The target was chloroplastic translation initiation factor IF-1: MKEQKLIHEGLITESLPNGMFWVRLDNEDLVLGYVSGRIRRSFIRILPGDRVKIEVSRYDSTRGRIIYRLRNKDSND

The starting nanobody, numbered sequentially along its chain, was: QVQLQESGGGLVQAGGSLRLSCAASGSSISKYIMGWYRQAPGKQRELVAVIIRRGPSYADSVKGRFTISRDNAKNTVYLQMDSLRPEDTAVYYCNAIDTRPPIQHYWGQGTQVTVSS

All structures and binding effects here were predictions from modelled interfaces, not measurements.

## Variant 1

The substitutions were I to V at position 33, which grazed target W22 and L30, and I to L at position 103, which rested against target T13. Predicted binding improved, and this became the parent sequence. V33 grazed only L30, L103 kept the T13 contact, and binder K63 lost its salt bridge to target D60. These contacts did not explain the gain.

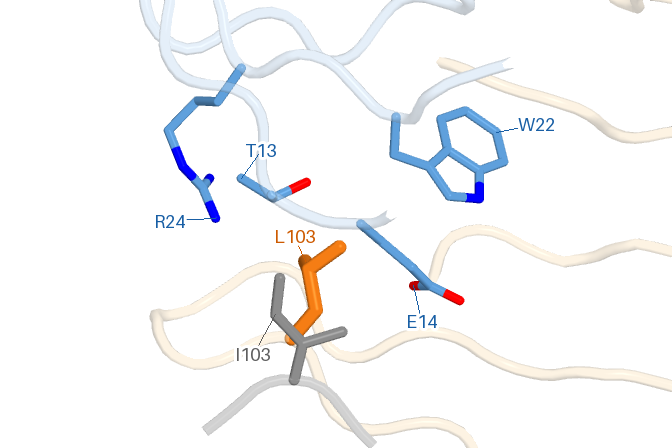
I to L at position 103 near target T13 and W22, with the old side chain gray, the new orange and target residues blue. These views use one predicted model apiece and draw its polar contacts as dashes; a bond that most other predictions lack is treated as absent in the text.

## Variant 2

Next came V to L at position 50, which lay against target W22, and R to L at position 54. R54 had paired with target D29, touched V31, S61 and T62, and hydrogen-bonded to the S61 backbone. Predicted binding was sharply reduced, with no reliable pose. Leucine can make neither of those polar bonds, although crowding at 50 may also have contributed.

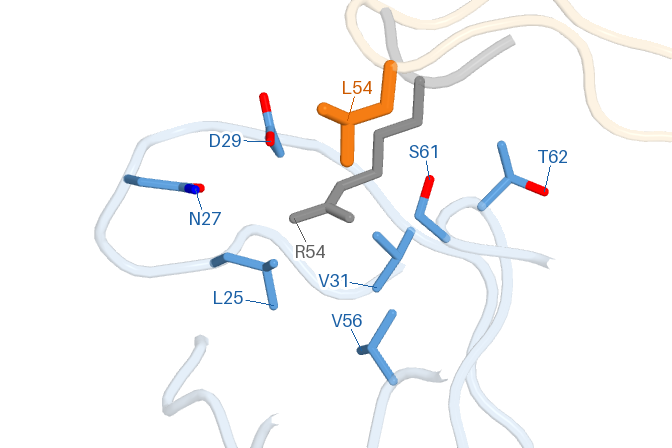
R to L at position 54, near target D29, V31, S61 and T62.

## Variant 3

This variant combined P to M at position 56, T to D at 99, P to E at 101 and L to E at 103. P56 had brushed target T62, T99 and P101 had contacted R24, and L103 had touched T13. Predicted binding fell steeply, and no convincing complex emerged. The added negative charge may have been repelled by target E14.

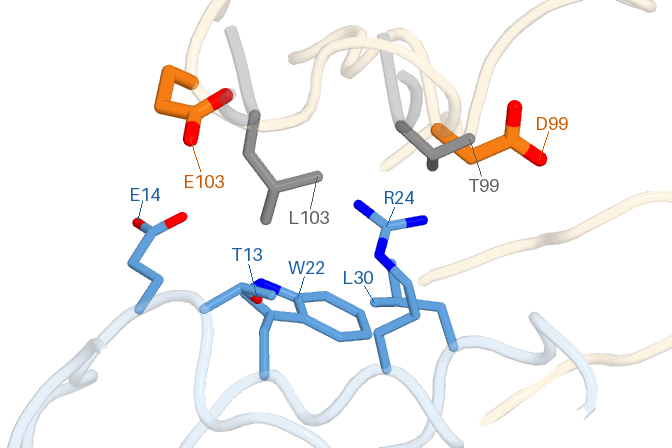
L to E at 103 and T to D at 99, overlaid on the parent pose near target E14 and R24.

## Variant 4

The substitutions were V to I at position 50 and I to M at position 52. Both old residues touched target W22, and I52 also reached T62. Predicted binding was greatly reduced, leaving the pose uncertain. Both replacements were hydrophobic, suggesting that shape mattered here as well as greasiness.

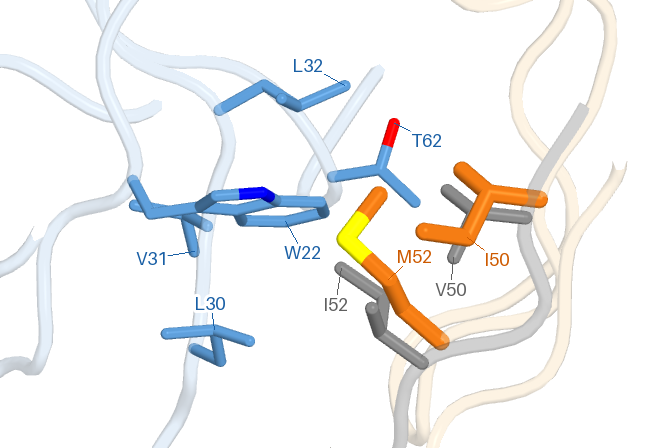
I to M at 52 and V to I at 50, near target W22 and T62.

## Variant 5

Here the changes were R to F at position 53, Y to P at 58, P to S at 101 and L to V at 103. The old residues had contacted target D29, R63, R24 and T13, respectively. The model found no dependable pose, and predicted binding dropped heavily. Phenylalanine could not keep the D29 salt bridge, and proline may have distorted the backbone that hydrogen-bonded to R63.

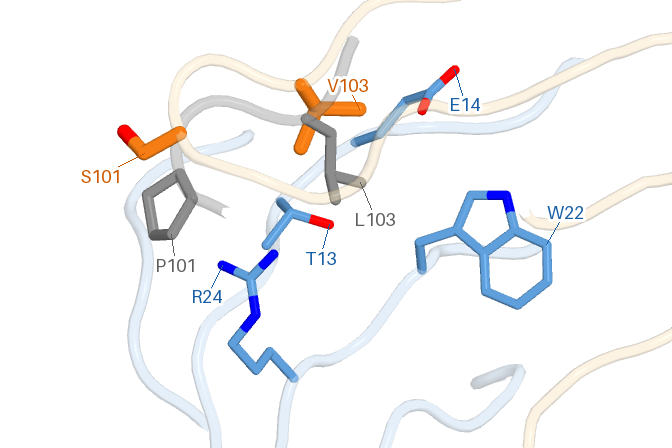
L to V at 103 and P to S at 101, near target T13 and R24.

## Variant 6

R to D at position 53, the partner of target D29, came with S to K at position 57, which hydrogen-bonded to target T62. Predicted binding was much reduced, without a settled pose. Like charges may have clashed twice, aspartate with D29 and lysine with target R63.

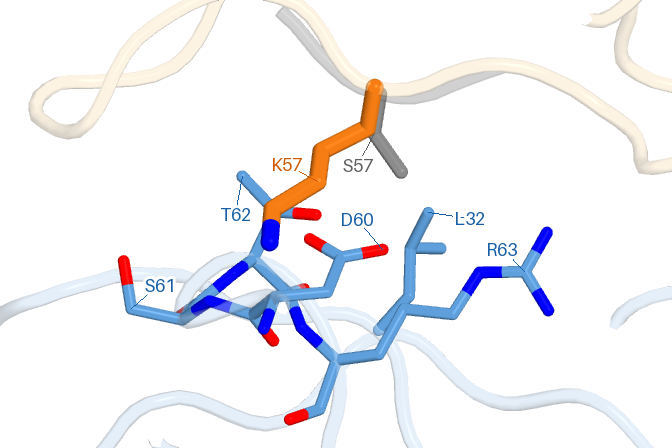
S to K at 57, overlaid on the parent pose near target T62 and R63.

## Variant 7

This variant carried G to Y at position 55, P to D at 56, Y to Q at 58 and L to F at 103. G55 and P56 had skimmed target T62, the Y58 backbone had bonded to R63, and L103 had touched T13. A large reduction in predicted binding followed, with no credible pose. Replacing glycine and proline together may have reshaped the CDR2 loop.

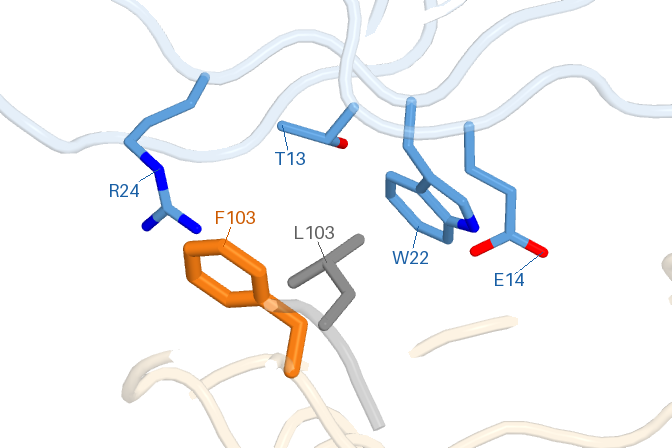
L to F at 103, overlaid on the parent pose near target T13 and W22.

## Variant 8

The substitutions were R to Y at position 53 and R to K at position 54, both salt-bridge partners of target D29. Predicted binding was severely reduced, and the binder could not be placed reliably. Lysine kept a positive charge, but perhaps could not match arginine's reach and hydrogen bonding.

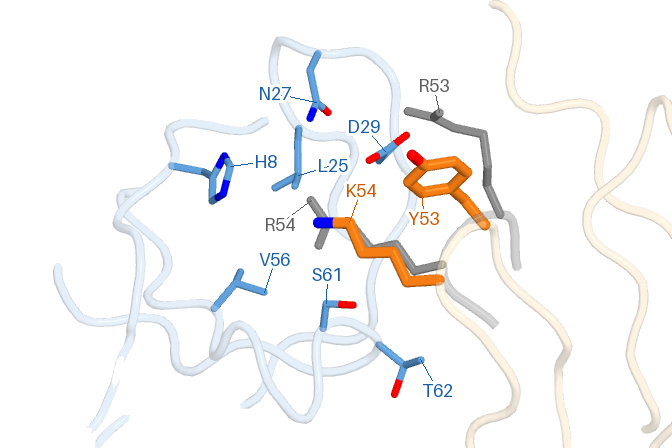
R to K at 54 and R to Y at 53, near target D29 and S61.

## Variant 9

I to F at position 52, against target W22 and T62, accompanied L to K at position 103, against target T13. Predicted binding was reduced. F52 kept its partners, K103 added target L30 and a salt bridge to E14, and binder Y37 hydrogen-bonded to W22. However, both binder arginines, 53 and 54, lost their bridges to D29, with R54 forming new hydrogen bonds to L30 and S61. The larger residues may have shifted the binder at a net cost.

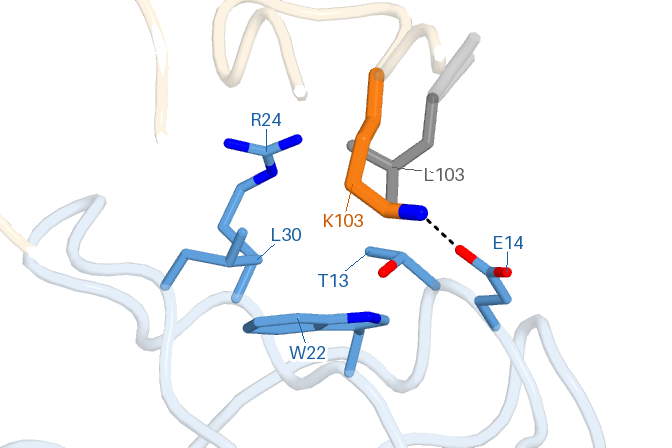
L to K at 103, near target T13, E14 and L30.

## Variant 10

The changes were I to L at position 52, which touched target W22 and T62, and P to E at position 101, which lay against target R24. Predicted binding improved, making this the parent sequence. L52 additionally reached target L30, and binder L47 met W22, while E101 only grazed R24. Fuller hydrophobic packing was a plausible reason, though neither substitution was tested alone.

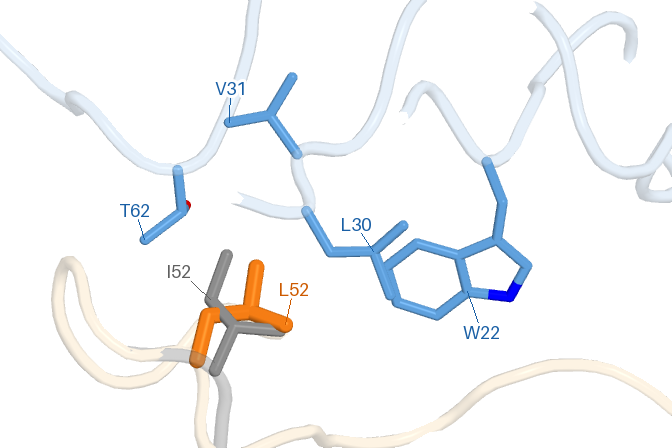
I to L at 52, near target W22, L30 and T62.

## Variant 11

This variant combined V to I at position 50, R to G at 53, G to L at 55 and E to A at 101. V50 had touched target W22, R53 had bonded to D29 and the N27 backbone, and G55 and E101 had brushed T62 and R24. Predicted binding declined steeply, with no trustworthy pose. Losing arginine's bonds and adding bulk at 50 and 55 were all possible causes.

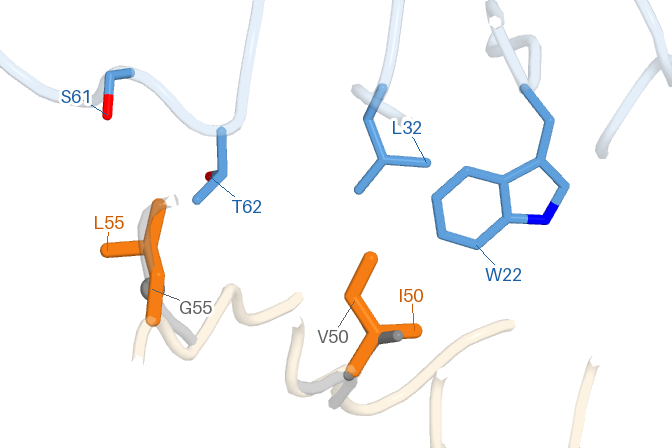
V to I at 50 and G to L at 55, overlaid on the parent pose near target W22 and T62.

## Variant 12

The substitutions were V to T at position 50, L to W at 52, S to A at 57 and L to V at 103. V50, L52 and L103 all touched target W22, and S57 hydrogen-bonded to T62. Predicted binding was strongly reduced, and the pose became unclear. Tryptophan may have overfilled the space beside W22, while alanine lacked serine's hydroxyl.

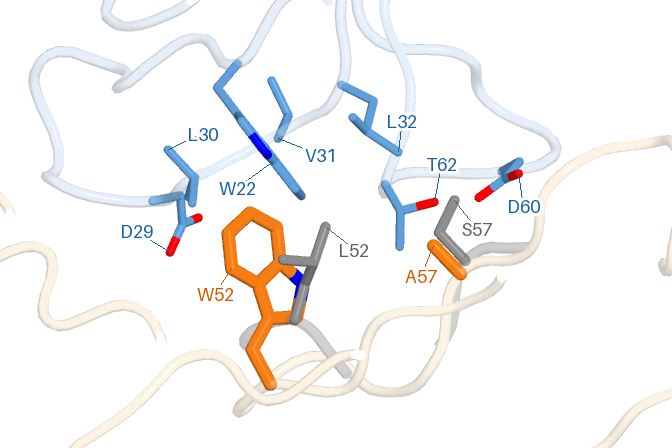
L to W at 52 and S to A at 57, overlaid on the parent pose near target W22 and T62.

## Variant 13

L to I at position 52 came with I to M at 97, R to T at 100 and E to G at 101. L52 had touched target W22, L30 and T62, I97 had touched W22, and R100 and E101 had grazed R24. Predicted binding improved, and all four substitutions entered the parent sequence. I52 gave up L30, M97 stayed against W22, T100 made no lasting contact, and the G101 backbone hydrogen-bonded to R24. Glycine's flexibility may have allowed that bond, and removing R100 may have eased repulsion from R24.

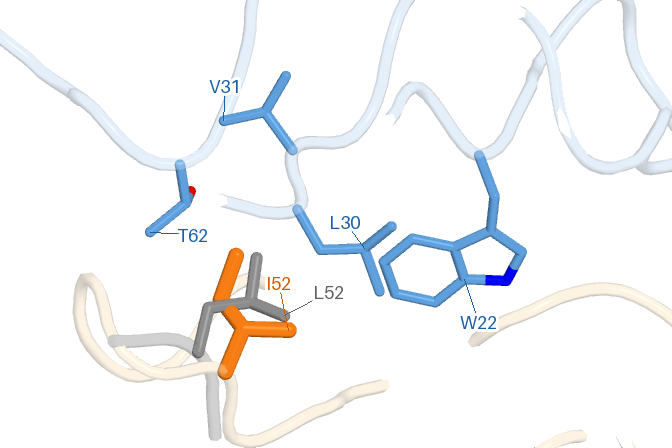
L to I at 52, near target W22, L30 and T62.

## Variant 14

Here the changes were V to A at position 50, I to T at 52, R to K at 53 and S to V at 57. V50 and I52 had touched target W22, R53 had paired with D29, and I52 and S57 had contacted T62. The outcome was reduced predicted binding. A50 and T52 still met W22, K53 kept the salt bridge, and V57 touched W22, L32 and R63. Both 52 and 57 lost T62, including serine's hydrogen bond, which may have outweighed the new packing.

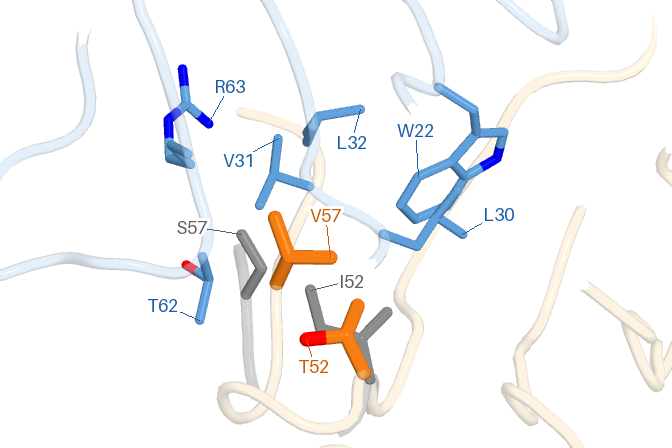
S to V at 57 and I to T at 52, near target W22, L32 and T62.

## Variant 15

R to Y at position 53, paired with target D29, was combined with L to K at position 103, which now touched target T13, E14 and W22. Predicted binding was reduced. Y53 merely brushed D29, K103 only skimmed T13 and E14, and binder G101 lost its bond to R24. Giving up both a salt bridge and hydrophobic packing probably explained the decline.

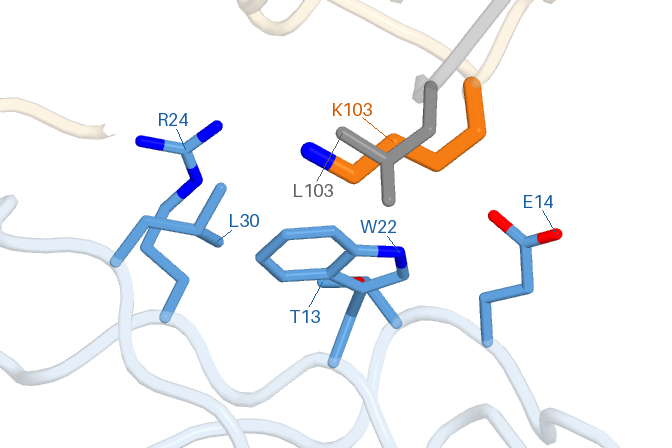
L to K at 103, near target T13, E14 and W22.

## Variant 16

The substitutions were G to R at position 55, which grazed target T62, and H to N at position 105, which touched and hydrogen-bonded to target E14. Predicted binding fell sharply, with no reliable pose. The loop may have needed glycine, or the shorter asparagine may have missed E14.

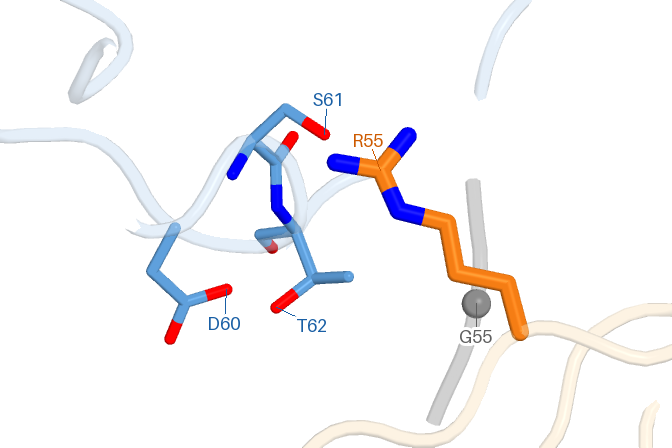
G to R at 55, overlaid on the parent pose near target D60, S61 and T62.

## What the predictions favored

Variant 13 was the best design, with a confidently modelled interface and predicted binding greatly improved over the start. It carried V33, M97, T100, G101 and L103: QVQLQESGGGLVQAGGSLRLSCAASGSSISKYVMGWYRQAPGKQRELVAVIIRRGPSYADSVKGRFTISRDNAKNTVYLQMDSLRPEDTAVYYCNAMDTTGPLQHYWGQGTQVTVSS

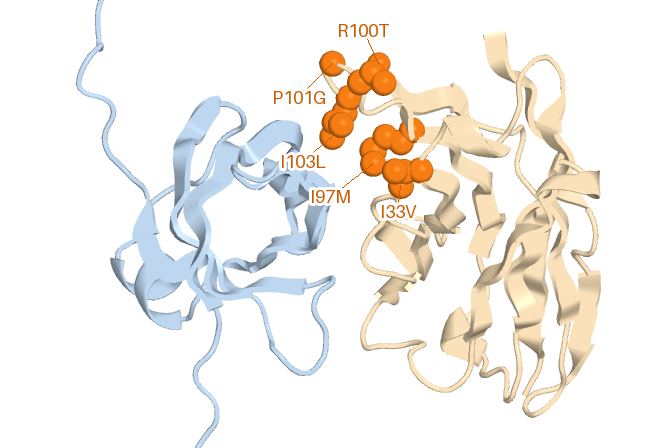
The final complex, with the target pale blue, the binder pale orange and side chains that differ from the start as orange spheres.

The predictions favored moderately sized hydrophobic side chains around target W22: valine at binder position 50, isoleucine or leucine at 52, methionine or isoleucine at 97, and leucine at 103. Around these, they favored arginines at 53 and 54 for target D29, serine at 57 for T62, histidine at 105 for E14, and backbone hydrogen bonds from 99 and 101 to R24 and from 58 to R63.

They disfavored variants that replaced either arginine or G55, altered V50 or S57, put an aromatic residue at 52, or put a charge at 103. Because substitutions always came in groups, each preference remained an inference.